The target is a DUF4833 domain-containing protein from Perkinsus olseni, possibly one domain of a longer chain. The abbreviation marks a domain of unknown function.

Target sequence: MSALKVFEAAPDATGFDNSQPVSLHNMIPAPYDSPALISRQQRLYDQNAMVFIITRNKNDNTVCYRAKFSSPGVFDKEQPIEAYWMDFVKYKDPEMSEEKCRSDLIWIEKKMAYGISATPTSTPNRLKLHLVALPSRDVFLTVDKDGRPRAETQYKGKTVYLLRIYVEAKENLIGVPTVKWVNVHCLDPETGREIVEKIKP

The binder is a nanobody, a single antibody domain whose three variable loops, CDR1, CDR2 and CDR3, do most of the contacting. Residues in both chains are numbered sequentially along the sequences shown, not by an antibody scheme.

Starting nanobody sequence: EVQLVESGGGLVQAGESLRLSCAASGSIDGSEYAGWYRQPPGKQREGVAAINRYGSTLYAESVKGRFAISKANAKNTVYLQMNSLRPEDTAVYYCKVQFFRDSYWGQGTQVTVSS

Structure prediction before any mutation:
């Protein structure tokens, strides 16, 4: 697998340097994303507990990773992070409630595809994540200075926050789509810019 | 419409082995998982074995130790090695590839195990 160059993201319409804490409002649009899908996904991130998502082109379904807290700023000991689907293919109306769109992972999806678990580190309230979808990457669940949960990882020696894993697949006329590359979208907390790392499978 | 093709089925005696193959028209390298399911006569389809993109495997309890799933990404092929076959393994065996909640199924291959 080879790594490709990463682009710096342009800010969204609300501007790059607003006074708000760093958030996921400047996400780089993926190819084939519609404005409605982008809006639905942004609303997921408007929830303070959303950590990152997994998406692909030409399939609006979205895997969500949400932190759970037992008290303010303290991760739940039994399940500090959960994974679930937002079934946006089935529920095409972008105004459909998130409660209706949510679908739990079935056991084989947890085991073989999108499951996640966490183990303690030597630092209190900092957990090593074990993500089935990205098993070779070191990712840590922590709380930032504003109380928001973050998935910390490294990019070129720099601590960044994982925001989105985007799968670009070539649609075949007949048969299984072919994965062309995976874009790992991260937030650089020092600059507020989105960094995109392209990985070929 | 589905471009998964199973082969390797047939009639065998109990205790013998068969190797099923599932050839995909597209790459299976990036699929979430691929697997084998079976439908015994008069029964519902049940999972047999699965393998994910990282090589992790999963088996139904009834086949653990007897069946082995593998894949050859360069050939876009998933295999099921079935050893120590029993009459209760008689079924139509289906290949499945899963990609982002889209399931791709083969047409099935018959395995018949006589006592």
């Amino acid at each position: 697998m080879s790594a490709l160059k990463v682009f710096e993201a342009a800010p969204d319409a609300t501007g790059f340097d607003n006074s708000q804490p760093v958030s996921l409002h400047n996400m780089i649009p993926a190819p084939y994303d519609s404005p409605a899908l982008i809006s639905r996904q942004q609303r997921l991130y408007d929830q303070n507990a959303m950590v990152f998502i997994i998406t692909r082109n030409k399939n609006d379904n979205t895997v969500c990773y949400r932190a759970k807290f037992s008290s303010p700023g303290v991760f739940d000991k039994e399940q500090p992070i959960e994974a679930y689907w937002m079934d946006f293919v089935k529920y095409k109306d972008p105004e459909m409630s998130e409660e209706k769109c949510r679908s739990d992972l079935i056991w084989i999806e947890k085991k073989m595809a999108y499951g996640i678990s966490a183990t303690p580190t030597s630092t209190p309230n900092r957990l090593k994540l074990h993500l089935v979808a990205l098993p070779s990457r070191d990712v840590f669940l922590t709380v930032d200075k504003d109380g928001r949960p973050r998935a910390e990882t490294q990019y070129k020696g720099k601590t960044v926050y994982l925001l989105r894993i985007y799968v670009e697949a070539k649609e075949n006329l007949i048969g299984v789509p072919t994965v062309k590359w995976v874009n790992v979208h991260c937030l650089d907390p020092e600059t507020g810019r989105e960094i995109v790392e392209k990985i070929k499978p | 419409e589905v471009q998964l093709v199973e082969s390797g089925g047939g009639l065998v005696q109990a205790g013998e082995s068969l190797r099923l193959s599932c050839a995909a028209s597209g790459s299976i390298d990036g699929s979430e998982y691929a697997g084998w399911y079976r439908q015994p006569p008069g029964k519902q389809r049940e999972g047999v074995a699965a393998i994910n993109r990282y090589g992790s495997t999963l088996y139904a309890e009834s086949v653990k130790g007897r069946f082995a799933i593998s894949k050859a990404n360069a050939k876009n092929t998933v295999y099921l090695q079935m050893n120590s076959l029993r009459p209760e393994d008689t079924a139509v065996y289906y290949c499945k590839v899963q990609f982002f909640r889209d399931s791709y199924w083969g047409q099935g291959t018959q395995v018949t195990v006589s006592s």

Every structure and effect described here is computed from modelled interfaces; none is measured by experiment.

The site on the target combines a helix running from Trp107 to Tyr114, strand residues Ile54 to Arg56, nearby loop residues Asn59 and Asn61, and a stretch from Asn172 to Val179. Its surface is largely nonpolar, with acidic Asp87 and Glu109 at one side. In the starting model, CDR1 and CDR2 lie mainly along the helix, while Phe99, Phe100 and Arg101 of CDR3 reach the strands and loops.

## Variant 1: Gly30Asn

Gly30Asn, in CDR1, is predicted to be neutral, and the parent sequence stays unchanged. The binder's Gly30 only grazes target Val179. Asn30 rests against Val179 and Pro201, but this extra contact brings no computed gain. A likely reason is that a polar amide gains little from two nonpolar neighbors.

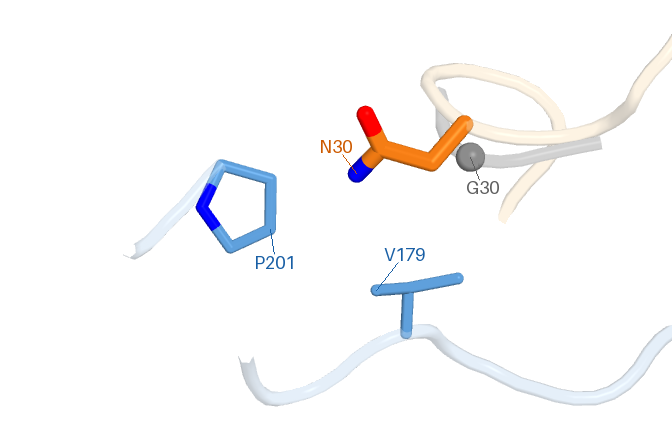
Gly30Asn in close-up, with the old side chain gray, the new one orange, and target residues Val179 and Pro201 blue. Each close-up shows one of several predicted models, with close polar atoms joined by dashes; the text follows the consensus of the predictions, so the two can differ.

## Variant 2: Glu32Asp

Glu32Asp, also in CDR1, is predicted to be beneficial, so Asp32 enters the parent sequence. Both acids touch target Ala113 and Tyr114 and hydrogen-bond to Tyr114. The replacement keeps the negative charge and shortens the side chain by one carbon. Contacts at this position therefore don't explain the gain; perhaps the shorter chain has less freedom to lose on binding. Elsewhere there are exchanges: Leu58 now meets Lys111 and Arg101 meets Asn61, while Phe100 and Arg101 each lose a hydrogen bond.

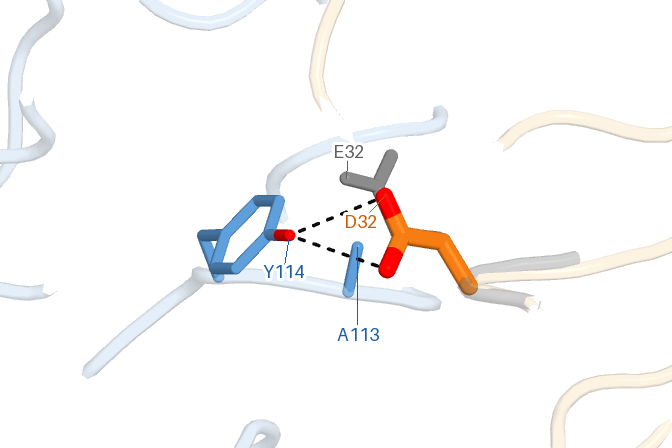
Glu32Asp beside target residues Ala113 and Tyr114.

## Variant 3: Ser31Trp

Ser31Trp leaves computed binding essentially unchanged, and Ser31 is retained. This CDR1 serine has no lasting contact with the target, whereas Trp31 lies against target Val176. The large aromatic ring finds only this one partner, which may be why its added bulk earns no predicted advantage.

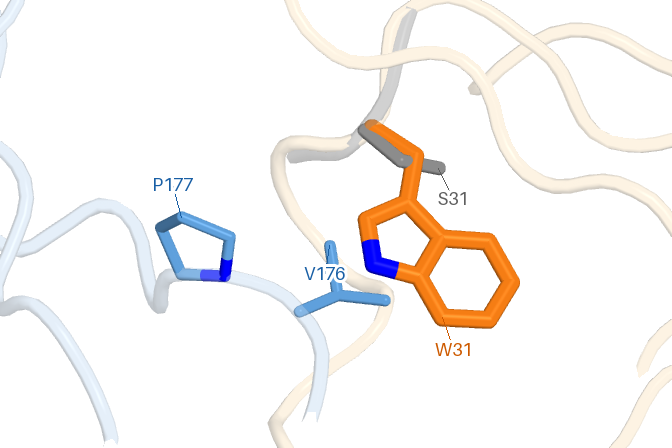
Ser31Trp near target residues Val176 and Pro177.

## Variant 4: Asp29Asn

Asp29Asn is predicted to be neutral; the parent sequence keeps Asp29. The aspartate, in CDR1, comes only marginally close to target Pro201, and the asparagine makes no lasting contact. Removing the negative charge probably matters little because no charged partner is engaged here. The backbone of Phe100 gains a hydrogen bond to target Asn59, without a net computed benefit.

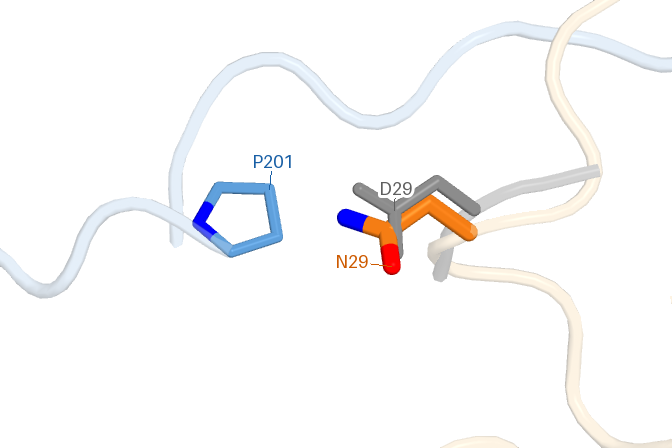
Asp29Asn near target residue Pro201.

## Variant 5: Asp29Ala

Asp29Ala has no appreciable effect on computed binding, and Asp29 again remains. Ala29 loses the slight approach to target Pro201. Farther away, Phe99 gains contact with Val167 and Leu58 gives up Lys111. Like asparagine, alanine removes the charge, and the similar result suggests that this position contributes little through its side chain.

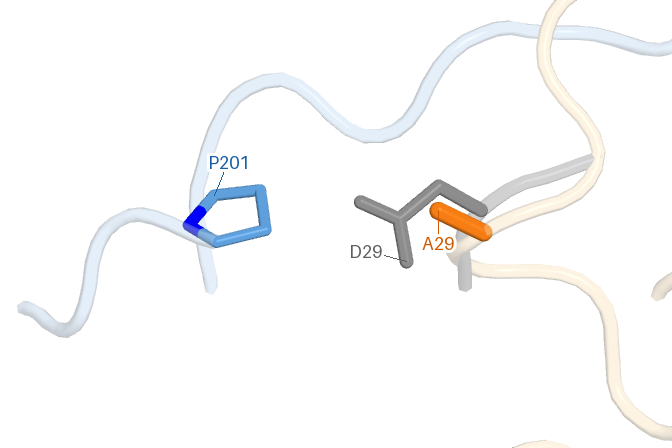
Asp29Ala near target residue Pro201.

## Variant 6: Phe99Tyr + Phe100Ala + Arg101Trp

Phe99Tyr + Phe100Ala + Arg101Trp, a triple replacement in CDR3, is predicted to be strongly deleterious. None of it is carried forward. In the parent sequence, Phe100 fills a broad pocket formed by target residues including Ile54, Arg56, Val63, Trp85 and Tyr114. Ala100 keeps only a backbone hydrogen bond to Tyr114. Trp101 takes over much of that pocket, but the salt bridges from Arg101 to Asp87 and Glu109 disappear, and Tyr99 no longer touches Arg56, Ala169 or Val179. The binder also shifts on the target. Lost charge pairing may contribute, though the three effects can't be separated.

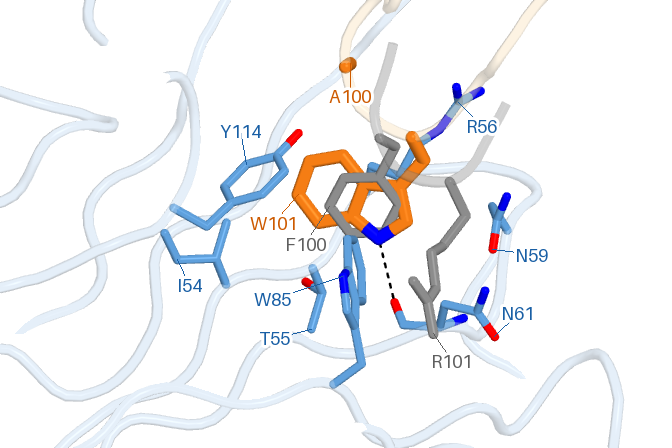
Phe100Ala and Arg101Trp among target residues Ile54, Thr55, Arg56, Asn59, Asn61, Trp85 and Tyr114.

## Variant 7: Phe100Met + Arg101Trp + Asp102Gln

Phe100Met + Arg101Trp + Asp102Gln is predicted to be neutral overall, so the parent sequence is retained. Met100 touches only Arg56 and Val167 and adds a backbone hydrogen bond to Arg56. Trp101 fills part of the pocket, against Asn59, Asn61, Val63 and Trp85, while Gln102 hydrogen-bonds to Arg56. The binder shifts again, and the two salt bridges of Arg101 are gone. Plausibly, the new nonpolar and polar contacts offset those losses, but the combination doesn't show what any single replacement does.

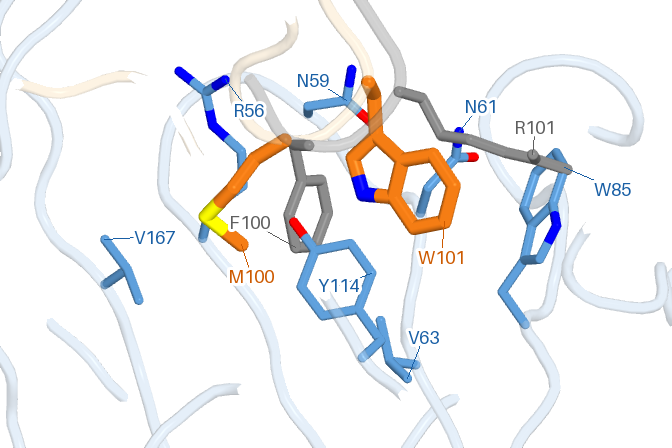
Phe100Met and Arg101Trp among target residues Arg56, Asn59, Asn61, Val63, Trp85, Tyr114 and Val167.

## Variant 8: Tyr54Leu

With Tyr54Leu, in CDR2, computed binding goes down, and Tyr54 stays. The tyrosine side chain lies against target Pro135 and hydrogen-bonds to the backbone of Ala133. Leu54 keeps the proline contact but, being nonpolar, cannot make the hydrogen bond. That loss is the likeliest cause, even though neighboring Arg53 forms its own bond to the Ala133 backbone.

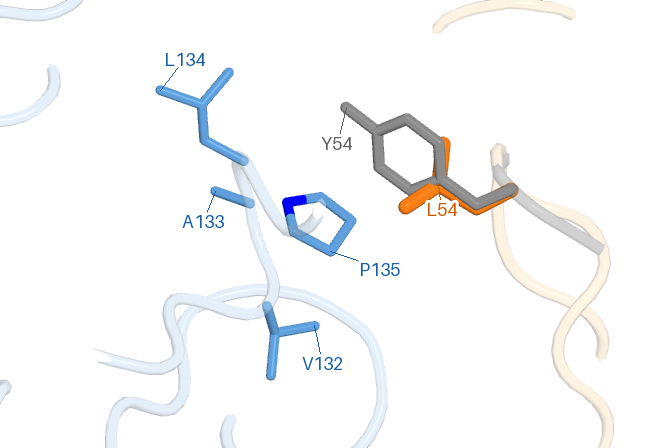
Tyr54Leu beside target residues Val132, Ala133, Leu134 and Pro135.

## Variant 9: Gly30Phe + Ile51Asp + Tyr104Leu

Gly30Phe + Ile51Asp + Tyr104Leu is predicted to be strongly deleterious, and the parent sequence is unchanged. The model settles on no reliable arrangement of the two proteins, so new contacts cannot be read. Before the change, Gly30 and Ile51 make only marginal contact with Val179 and Met112, while Tyr104, in CDR3, lies against Val176 and Pro177. Placing a charged aspartate where nonpolar Ile51 sits near Met112 may be costly, but the blame cannot be assigned among the three.

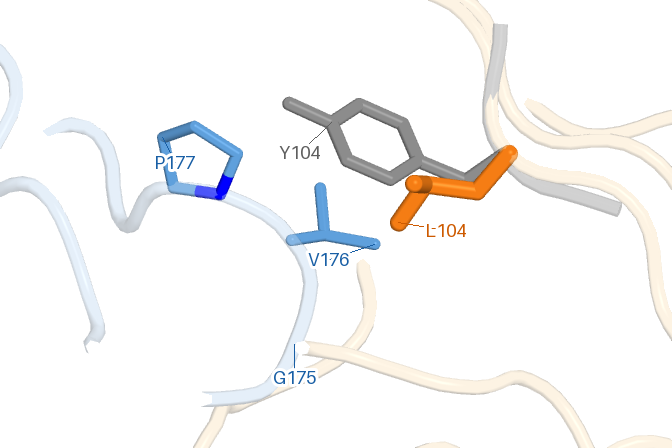
Tyr104Leu laid onto the parent's pose, near target residues Gly175, Val176 and Pro177.

## Variant 10: Ser27Thr + Gly30Arg + Phe99Pro

For Ser27Thr + Gly30Arg + Phe99Pro, computed binding goes down sharply; all three parent residues remain. Once more the modelled placement is too uncertain to interpret. In the parent sequence, Ser27 touches Thr178, Gly30 barely reaches Val179, and Phe99 contacts Arg56, Ala169, Pro177 and Val179. Proline lacks the aromatic ring of phenylalanine, which could remove much of that contact, although the other two changes may also contribute.

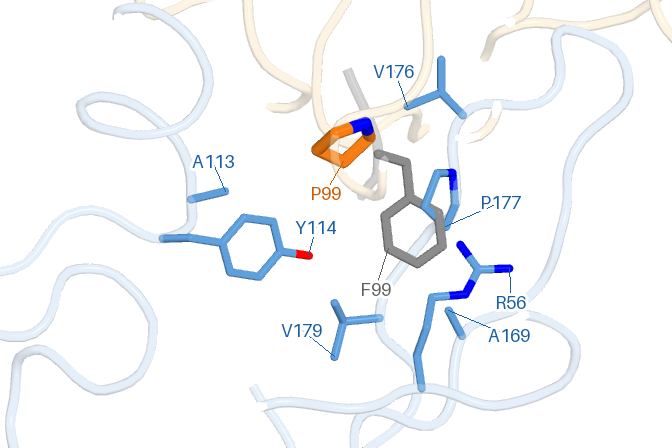
Phe99Pro near target residues Arg56, Ala113, Tyr114, Ala169, Val176, Pro177 and Val179.

## Variant 11: Tyr33Gly

Tyr33Gly is predicted to be strongly deleterious, and Tyr33 is retained. This single CDR1 replacement leaves no dependable modelled pose. Tyr33 normally rests on target Ile108 and Met112, in the middle of the helix. Glycine has no side chain to cover them, so the loss of nonpolar contact is a reasonable explanation.

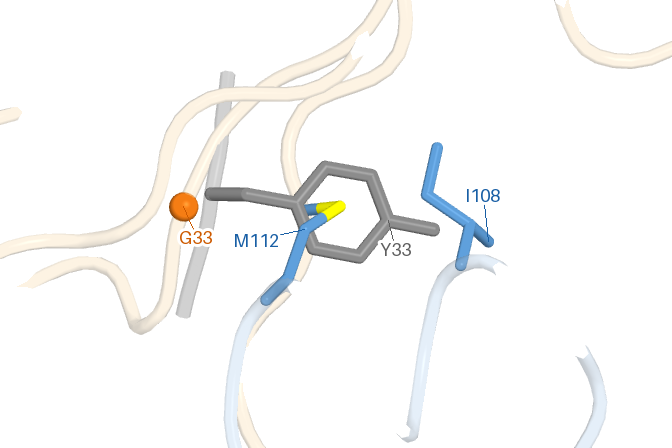
Tyr33Gly near target residues Ile108 and Met112.

## Variant 12: Asp32Phe + Asp102Glu + Tyr104Ile

Asp32Phe + Asp102Glu + Tyr104Ile is predicted to be strongly deleterious and is not carried forward. Phe32 touches Ala113 and Ala133 but gives up the contact and hydrogen bond that Asp32 makes with Tyr114. Glu102 forms a salt bridge with Arg56 yet comes near the like-charged Glu171. Ile104 keeps Val176 and loses Pro177. Phe100 also loses Val63 and Tyr114. The lost polar partner at position 32 may matter, but the shares of the three replacements remain unknown.

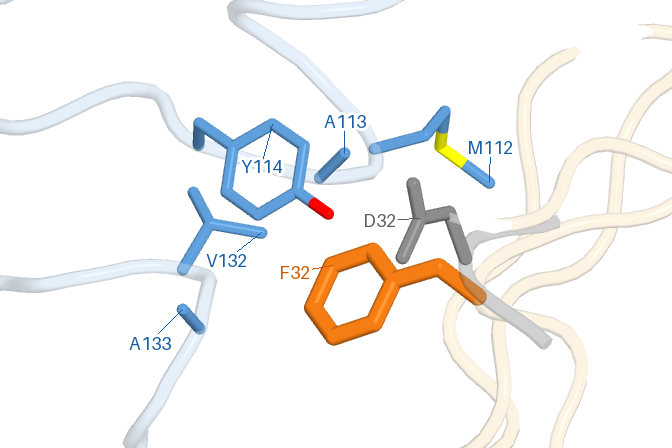
Asp32Phe near target residues Met112, Ala113, Tyr114, Val132 and Ala133.

## Variant 13: Tyr33Leu

Tyr33Leu is predicted to be beneficial, and Leu33 joins Asp32 in the parent sequence. Where Tyr33 touches Ile108 and Met112, Leu33 touches both and also Glu109 and Ala113. A compact, nonpolar side chain probably suits this helix face, whereas glycine at the same position offers nothing to fill it. Framework residue Gly26 also gains a backbone hydrogen bond with Ile174, while Ser27 loses its contact with Thr178.

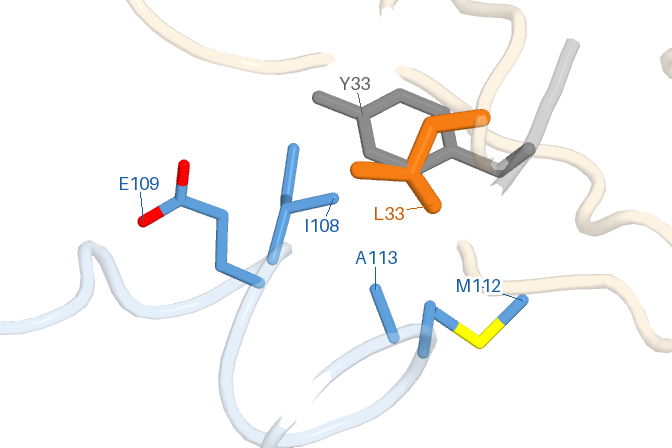
Tyr33Leu against target residues Ile108, Glu109, Met112 and Ala113.

## Variant 14: Phe99Tyr

Phe99Tyr, tested alone, is predicted to be strongly deleterious, so Phe99 remains. Tyr99 touches the same target residues as phenylalanine: Arg56, Ala169, Pro177 and Val179. The list of contacts therefore doesn't account for the size of the drop. One possibility is that the added polar hydroxyl is poorly accommodated among mostly nonpolar neighbors. Hydrogen bonds from Glu1, Ser25 and Gly26 to the Leu173–Ile174 stretch are lost as well.

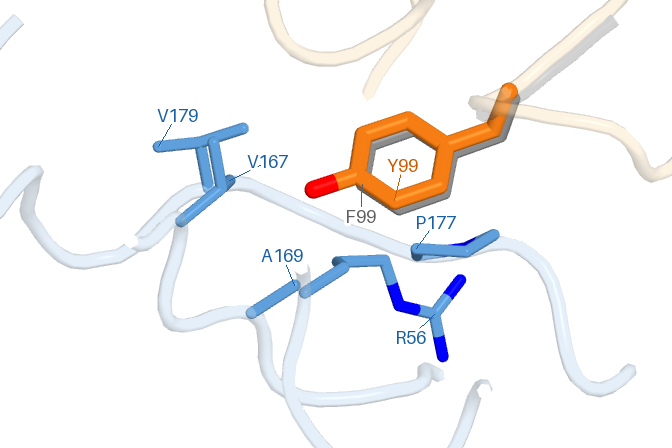
Phe99Tyr near target residues Arg56, Val167, Ala169, Pro177 and Val179.

## Variant 15: Gly30Val + Arg53Ser + Arg101Lys

Gly30Val + Arg53Ser + Arg101Lys is predicted to be strongly deleterious, leaving the parent sequence as it is. Val30 touches Pro177 and Thr178, and Ser53 loses a marginal approach to Val179. Lys101 keeps Asn61, Trp85 and the salt bridge to Asp87, but not the one to Glu109. The same hydrogen bonds to Leu173 and Ile174 vanish as with Tyr99. Losing one charge pair may hurt, yet this trio cannot show which replacement is responsible.

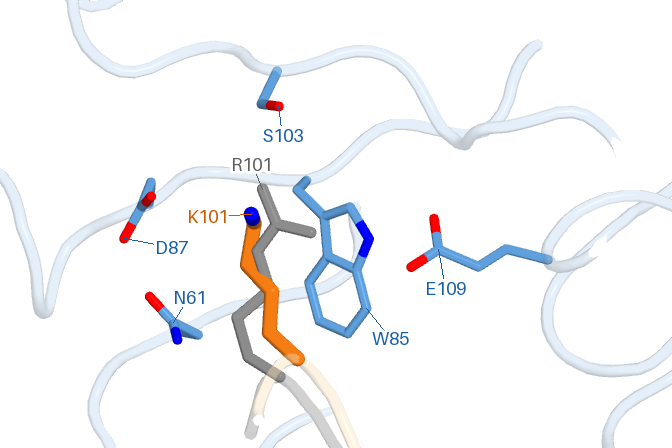
Arg101Lys near target residues Asn61, Trp85, Asp87, Ser103 and Glu109.

## Variant 16: Tyr54Arg + Leu58Ala + Arg101Lys

Tyr54Arg + Leu58Ala + Arg101Lys is predicted to be beneficial, and all three replacements enter the parent sequence. Arg54 keeps Pro135 and hydrogen-bonds through its side chain to the backbone of Val132. Ala58, also in CDR2, retains Lys111 and Met112 but gives up Trp107 and Ile108. Lys101 again pairs with Asp87 and not Glu109. A polar side chain at position 54 that still reaches the target backbone may help, but credit belongs to the set.

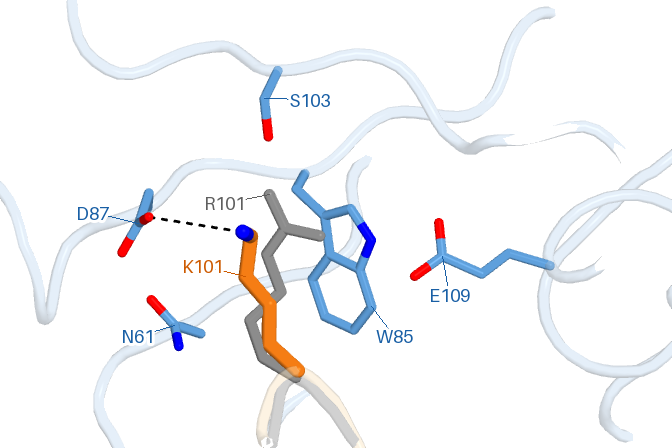
Arg101Lys, here combined with Tyr54Arg and Leu58Ala, near target residues Asn61, Trp85, Asp87, Ser103 and Glu109.

## The final design

The last variant is the overall best, and its computed binding is far better than that of the starting nanobody. It carries Glu32Asp + Tyr33Leu + Tyr54Arg + Leu58Ala + Arg101Lys.

Final nanobody sequence: EVQLVESGGGLVQAGESLRLSCAASGSIDGSDLAGWYRQPPGKQREGVAAINRRGSTAYAESVKGRFAISKANAKNTVYLQMNSLRPEDTAVYYCKVQFFKDSYWGQGTQVTVSS

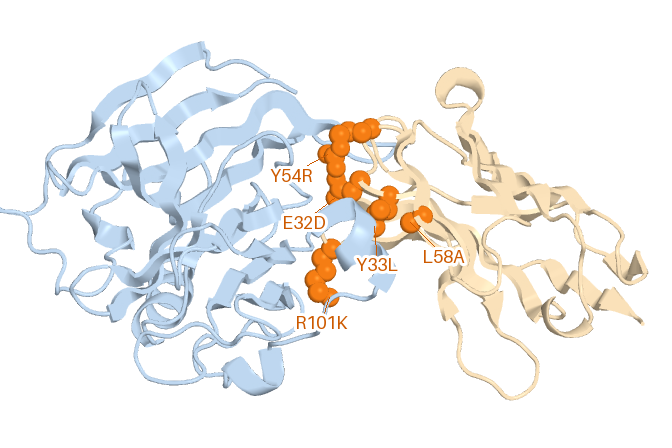
The whole final complex, with the target pale blue, the binder pale orange, and side chains that differ from the start shown as orange spheres.

## What this target wants from a binder

The predictions favor a nonpolar CDR1 residue at position 33 against the target helix: leucine does better than tyrosine, and glycine fails. Beside it, a short acid at position 32 suits Tyr114; phenylalanine there appears only in a failing combination.

In CDR3, phenylalanine at position 99 is the clearest requirement, since adding just a hydroxyl is strongly unfavorable. Phe100 fills the pocket around Trp85 in the best design, though methionine is tolerated alongside other changes. A positive charge at position 101 can pair with Asp87. Lysine occurs in both a failing and a successful set, so its own effect is unsettled.

In CDR2, position 54 favors a side chain that touches Pro135 and also hydrogen-bonds to the nearby target backbone; leucine does only the first. Alanine at position 58 is acceptable in the successful set, but its separate effect is unknown.

Positions 29 and 31 offer little, as does asparagine at position 30. Larger residues at position 30 occur only in failing combinations, so caution is sensible there, not a firm rule.